A minibinder against Escherichia coli DNA primase

The target is this segment of Escherichia coli DNA primase: MSGMKVSQAVKAARGHWAQILPALGVNILKNRHQPCPVCGGKDRFRFDDQEGRGTWFCNQCGAGDGLALVTRALNVGYQ

The starting design is a minibinder of 84 residues: NVVKDLRKQGYGIEKDLRVFRKIRKRFKKLMKEKGGDKRFKKAIKEMDKEEKKIEKAKKKNPEEAMEMLRVAILLFLDKLLALE

Backbone model:
Amino acid sequence: MSGMKVSQAVKAARGHWAQILPALGVNILKNRHQPCPVCGGKDRFRFDDQEGRGTWFCNQCGAGDGLALVTRALNVGYQ
Amino acid sequence: NVVKDLRKQGYGIEKDLRVFRKIRKRFKKLMKEKGGDKRFKKAIKEMDKEEKKIEKAKKKNPEEAMEMLRVAILLFLDKLLALE
């Protein structure tokens, strides 16, 4: 293993989340309430991208960074 | 366990592997759209090699394998943006 840690890779992604998320089909409206890409809940989600980290908040799903959003949004429709 | 209970957070690494495979699928789609551009083909080959390393590490140390996978996801996302 090369020894690179997730924190180092996350720093490299800083500032790119607004382009990364749409490239993967995750619909993002910057600084506006929108349907949550994770739970589908109406007006529950906001993407504020604090410090370029891809941060978000949903009243149902909680909060996270860009990597958490990618992981959660791309795994919808599981059961 | 100070490992942050990786089993609860990810139940192994299946969710992250699905993300990795979707990124690879995006590379394959772009390769077709751009006339078989060798840069995408090279990236796909690199992703296949990395997945083999991750699967091997998973048998030995699942926490390490998850870290490797999350790093790979971020690195190939960056490459995707650079080539797209």

The site is largely helical. Binder helix 4 lies along a mostly nonpolar surface that includes target M4, V6, A9, W17, I20 and L67, while binder helix 2 meets target L74 and its polar neighbours T71 and N75. All structures here are predicted, and the rankings are computed from them rather than measured.

The first variant combines K15→N, K22→W and E64→M. In the starting binder, K15 lies against target N75 and hydrogen-bonds to it through its backbone, K22 bonds to the backbone of target L74, and E64 has no lasting contact. The variant ranks far lower than the start. It cannot be placed reliably on the target; the bulky tryptophan may be responsible, but no change is tested alone.

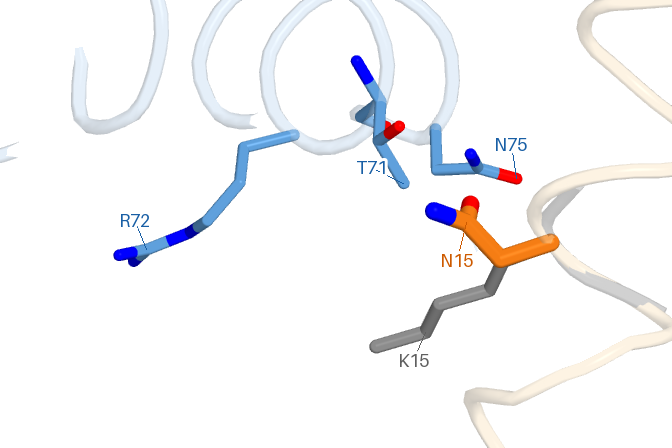
K15→N laid onto the earlier pose, with the old side chain gray, the new one orange and target T71, R72 and N75 blue. Only one of the repeated predictions is pictured each time, with dashes for its possible hydrogen bonds; the text counts only contacts that most of the models share.

Next come V19→T, L74→Q and E84→Y. Binder V19 touches target V70 and L74, binder L74 sits among target A9, V10, W17 and L67, and binder E84 grazes target A23. This variant ranks lower than the start, and its pose is uncertain. Putting polar groups into two nonpolar contacts is a plausible cause.

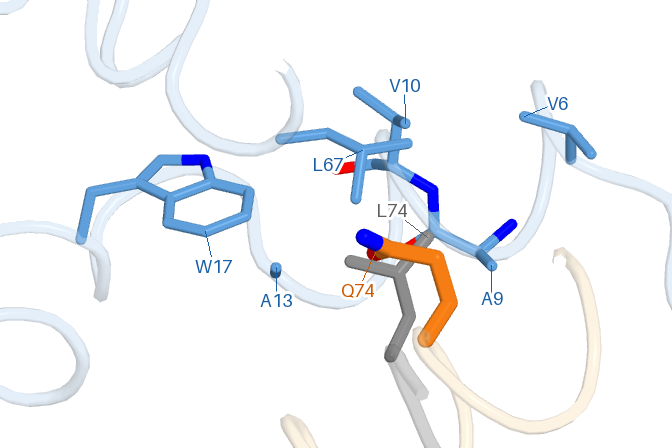
Binder L74→Q among target A9, V10, W17 and L67.

The single change D78→L replaces a helix 4 aspartate that only brushes target H16. It ranks far higher and becomes the best design so far. The leucine rests against target A12, A13 and H16. Two alanines offer a carboxylate little in return for shedding its water, so a nonpolar side chain probably suits this patch much better.

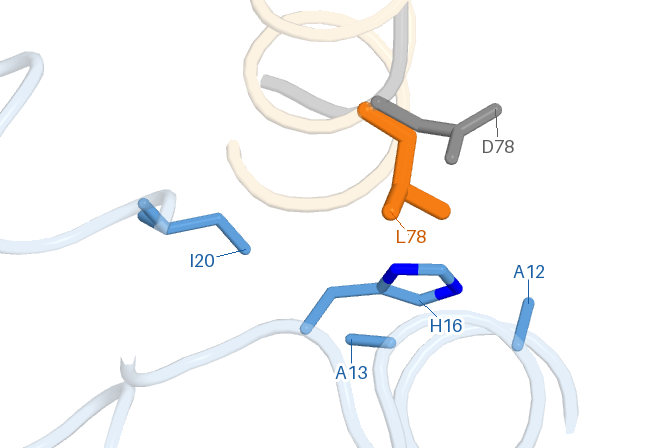
D78→L beside target A12, A13, H16 and I20.

On that background, a variant makes Y11→G, R18→K and V71→K. Binder Y11 bonds to the backbone of target Q79, R18 bonds to target N75 and touches Y78, and V71 covers target M4, K5, V6 and A9. The result ranks lower. The glycine has no stable contact, K18 hardly reaches target N75, and K71 trades its packing for a bond to the backbone of target M4. Any of these losses could matter.

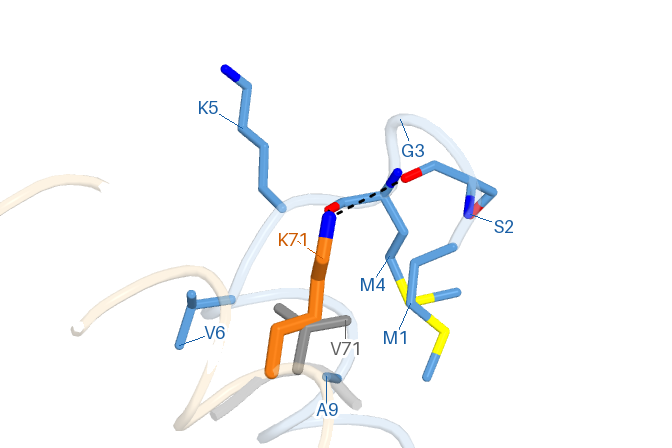
V71→K near target M4, K5, V6 and A9.

Another variant carries D16→H, R18→H and V71→L. Binder D16 only skims target T71, while R18 and V71 have the contacts just described. It ranks higher, and all three changes are carried forward. Binder H16 now leans on target T71, H18 bonds to the backbone of target L74 and lies against N75 and Y78, and L71 touches target M4 and V6. Elsewhere, binder Q9 gains a bond to target R72 and binder K22 loses its bond. Histidine can both pack and hydrogen-bond, which may suit this partly polar surface, though the credit cannot be divided.

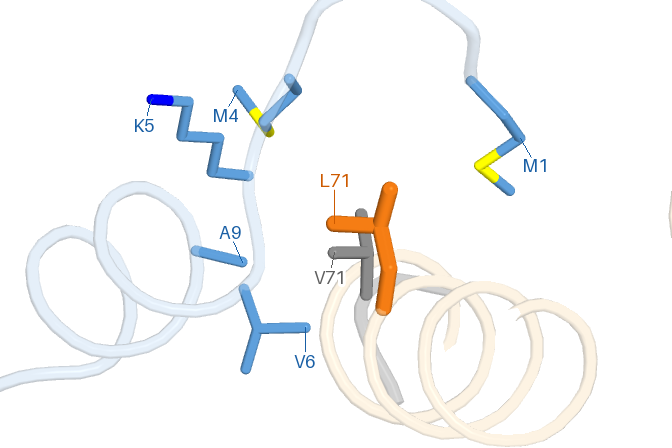
V71→L near target M4, K5, V6 and A9.

L81→A shortens a helix 4 side chain that touches target H16, Q19 and I20. The ranking is essentially unchanged, and leucine stays. The alanine bonds to target Q19 through its backbone, and binder L77 and L80 gain contacts with target V70 and L24, respectively. The long side chain appears dispensable.

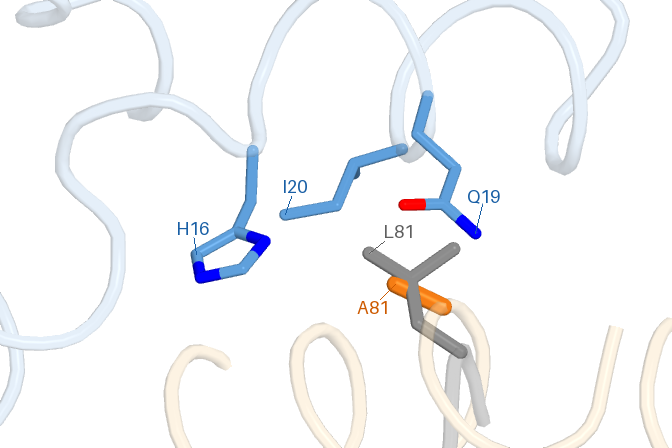
L81→A beside target H16, Q19 and I20.

The next variant joins K15→D and L78→I to L81→A. Binder K15 lies along target N75 and Y78, L78 covers target A12, A13 and H16, and L81 sits as before. Together they rank lower. D15 keeps only the backbone bond, I78 loses target H16, and A81 touches just target I20. Since the alanine alone is neutral, suspicion falls on the short, charged aspartate or the differently branched isoleucine.

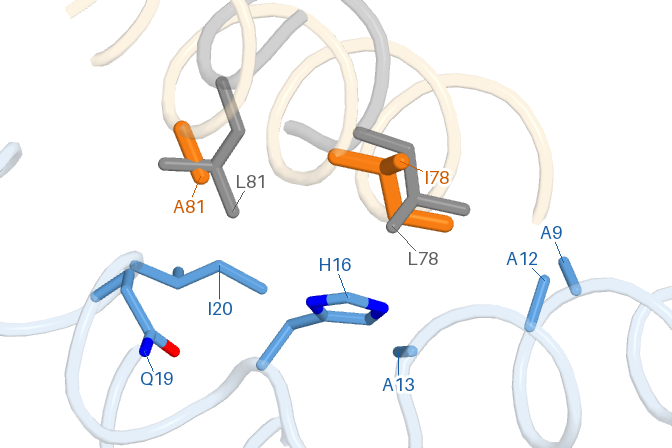
L78→I and L81→A along target A12, A13, H16, Q19 and I20.

K15→N, E50→D and L71→A alter residues that touch, in turn, target N75 and Y78, target M1, and target M4 and V6. The variant ranks about level with the best design so far and is not kept. N15 adds a hydrogen bond to target N75, D50 adds one to the backbone of target M1, and A71 retains only target V6. The new bonds may offset lost packing, and asparagine at 15 now seems a less likely cause of the first variant's fall.

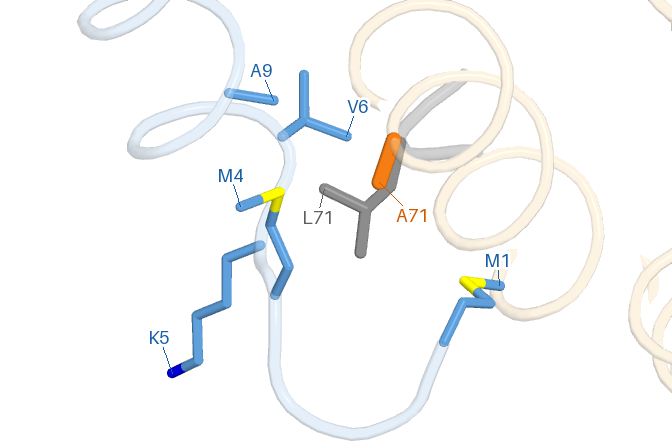
L71→A near target M1, M4 and V6.

R26→K, E67→K and I73→L come next. Binder R26 bonds to the backbone of target A23, while E67 and I73 lightly touch target V6 and L67, respectively. This combination ranks far lower. The binder shifts, and none of the new residues holds a contact. Losing the arginine's bond may contribute, but such sparse contacts do not fully explain so large a drop.

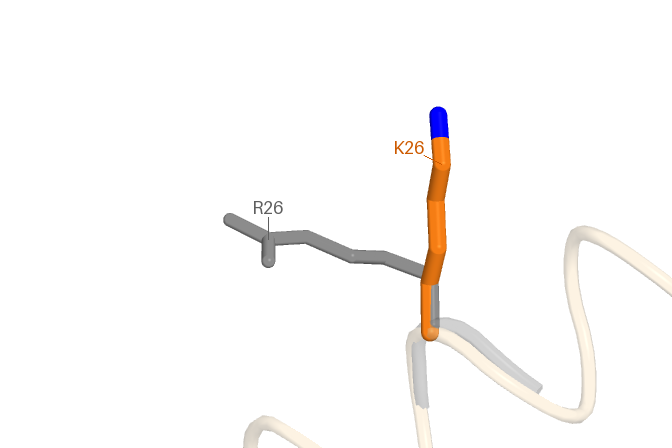
R26→K with the old binder laid onto the new pose and no target residue near enough to draw.

Another variant makes Y11→A, E50→D and L78→D. At this stage binder Y11 lies on target T71, R72 and N75, E50 on target M1, and L78 on target A12, A13 and H16. It ranks far below the best design so far. D50 keeps its contact, but A11 has none that lasts and D78 only grazes target A12 and H16. Undoing the favourable leucine probably explains much of the loss, and removing the tyrosine may add to it.

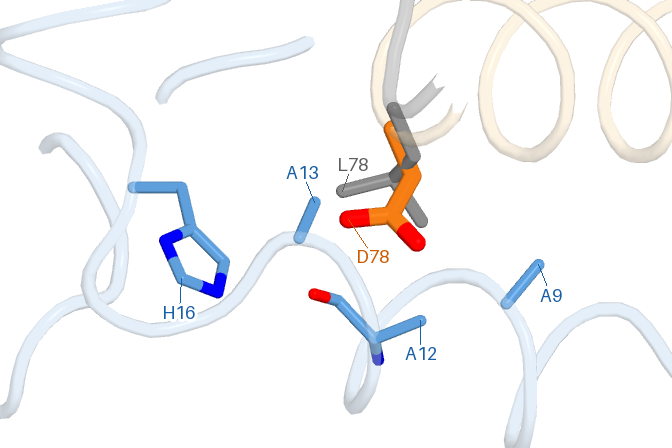
L78→D beside target A9, A12, A13 and H16.

L17→F, L71→V and L81→A are then combined. Binder L17 has no regular target partner, L71 touches target M4 and V6, and L81 touches target H16, Q19 and I20. The ranking scarcely moves, so nothing is adopted. F17 also lacks a partner, V71 regains target K5 and A9, and A81 keeps target Q19 and I20. Extra contacts evidently need not raise the rank.

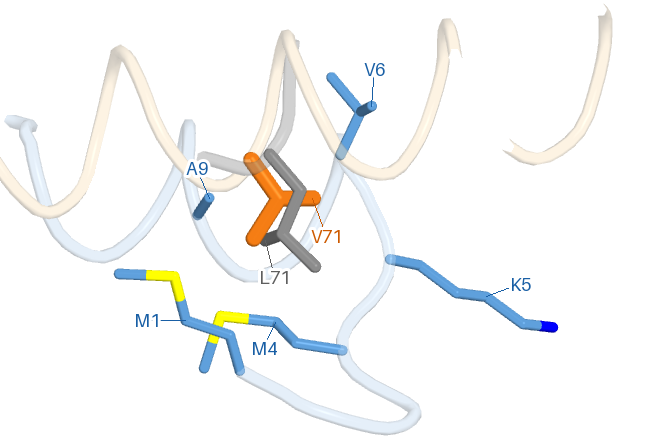
L71→V near target M4, K5, V6 and A9.

A related variant makes the same L71→V and L81→A changes along with R70→L, replacing an arginine that rests on target L67. It ranks higher and becomes the best design so far. Binder L70 meets target V6 instead, while V71 and A81 sit as in the preceding variant. Binder H16 gains a bond to target T71, and binder Q9 loses its bond to target R72. The comparison points to position 70, where leucine plausibly suits the nonpolar surroundings better than a charge does.

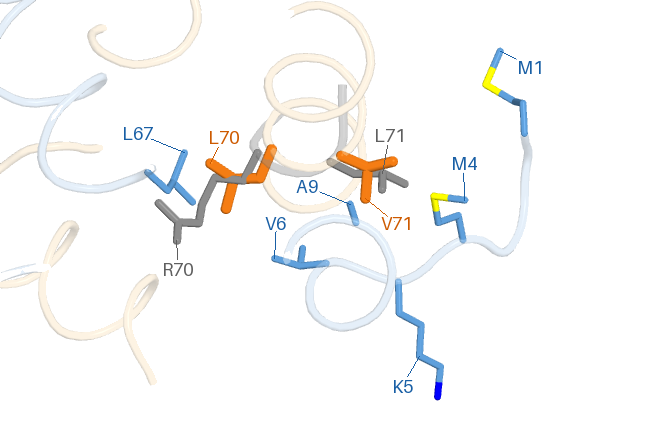
L71→V and R70→L near target M4, V6, A9 and L67.

From there, a variant introduces H16→L, F76→Y and L78→I. Binder H16 bonds to target T71, F76 has no stable contact, and L78 covers target A12, A13 and H16. The result ranks far lower. L16 loses target T71 and binder K15 loses target N75, whereas I78 keeps the leucine's partners and Y76 reaches target M1. A loosened helix 2 is a likely cause, although both variants with isoleucine at 78 rank lower.

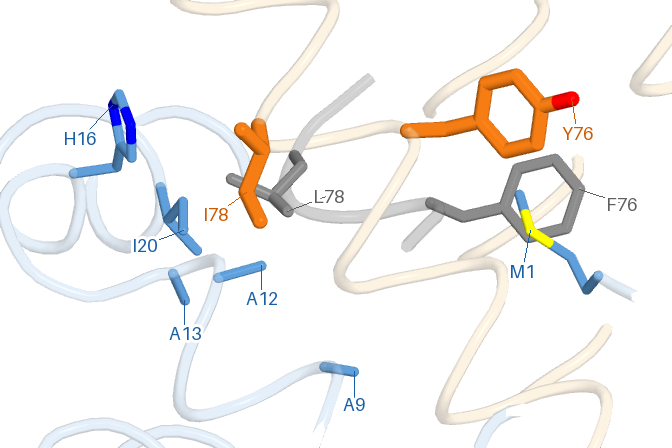
L78→I and F76→Y with target M1, A12, A13 and H16.

V3→M, V71→L and A81→K follow. Binder V3 brushes target V6, V71 covers target M4, K5, V6 and A9, and A81 faces target Q19 and I20. The variant ranks far lower, with no dependable pose to interpret. Leucine at 71 was tolerated earlier, though never beside L70, so crowding there, the longer methionine and a charge near target I20 are all possible causes.

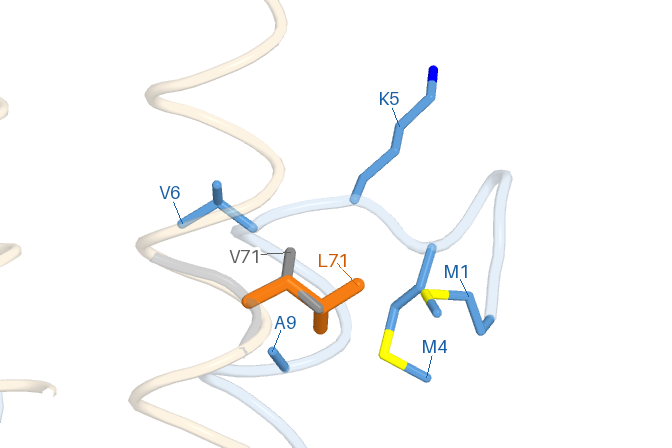
V71→L laid onto the earlier pose, near target M4, K5, V6 and A9.

E84→A trims the binder's terminal residue, which rests against target A23. The rank stays about the same, and glutamate is retained. Alanine makes only a glancing contact there, suggesting that this edge of the interface contributes little.

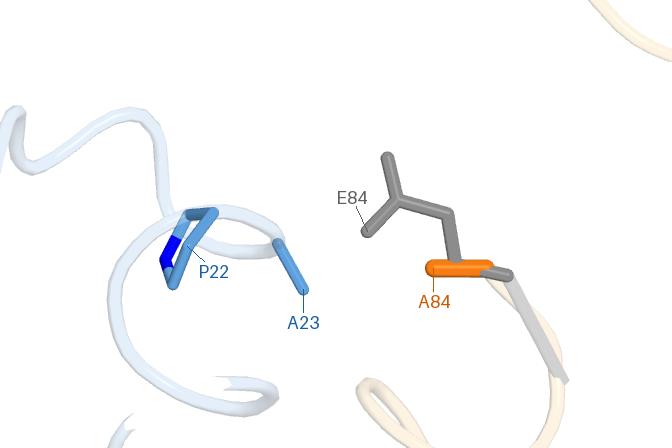
E84→A beside target P22 and A23.

Y11→E, H18→L and V19→M alter helix 2 and the loop before it. Binder Y11 touches target T71 and R72, H18 engages target L74, N75 and Y78, and V19 fits against target T71 and L74. This variant ranks far lower, and its placement is unresolved. Losing the aromatic ring, losing the histidine's hydrogen bond or overfilling the valine's space could each contribute.

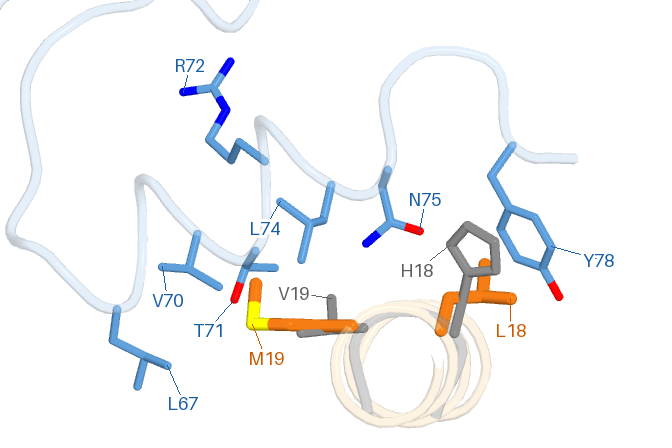
V19→M and H18→L laid onto the earlier pose, near target T71, L74, N75 and Y78.

V3→I enlarges a helix 1 residue that just reaches target V6. The variant ranks about equal to the best design so far and is not adopted. Isoleucine makes the same faint contact, as might be expected at a peripheral position.

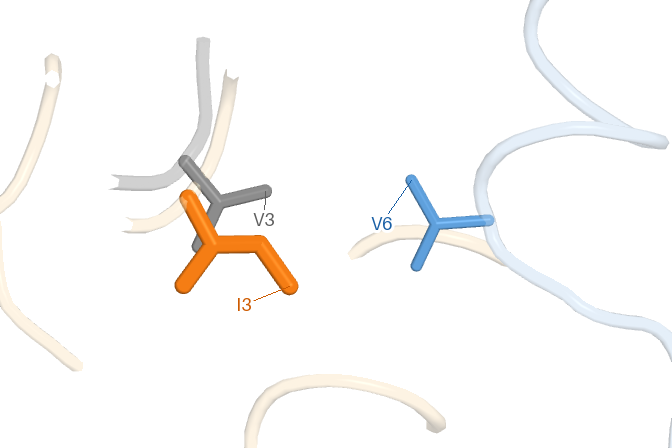
V3→I beside target V6.

The best design overall carries D16→H, R18→H, R70→L, D78→L and L81→A. It ranks far higher than the start, and its interface is predicted with confidence. Its sequence is: NVVKDLRKQGYGIEKHLHVFRKIRKRFKKLMKEKGGDKRFKKAIKEMDKEEKKIEKAKKKNPEEAMEMLLVAILLFLLKLAALE

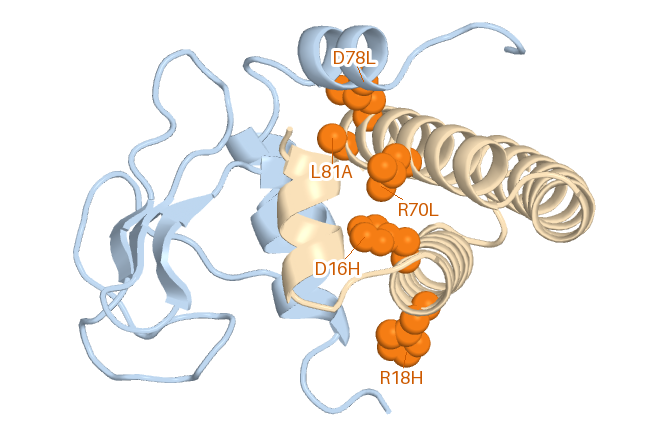
The final complex, with the target pale blue, the binder pale orange and side chains that differ from the start as orange spheres.

Against this target, the predictions favor a nonpolar face on binder helix 4. The clearest preference is for leucine at 78, over target A12, A13 and H16. Binder L74 and L77 cover the surface around target W17, and leucine at 70 appears useful beside target V6. Position 71 accepts valine and, in some backgrounds, leucine or alanine, while alanine is enough at 81.

Around helix 2, they favor side chains that combine packing with hydrogen bonds: histidines at 16 and 18, facing target T71, L74, N75 and Y78, and arginine at 26, reaching the backbone of target A23. Binder Y11, K15 and V19 complete this patch, though all these preferences rest on grouped changes. Positions 3 and 84 tolerate the modest single changes tried.

The predictions argue most directly against aspartate at 78. With less certainty, they also disfavor isoleucine there, lysine at 71 or 81, polar replacements at 19 and 74, tryptophan at 22, and swapping either histidine for leucine.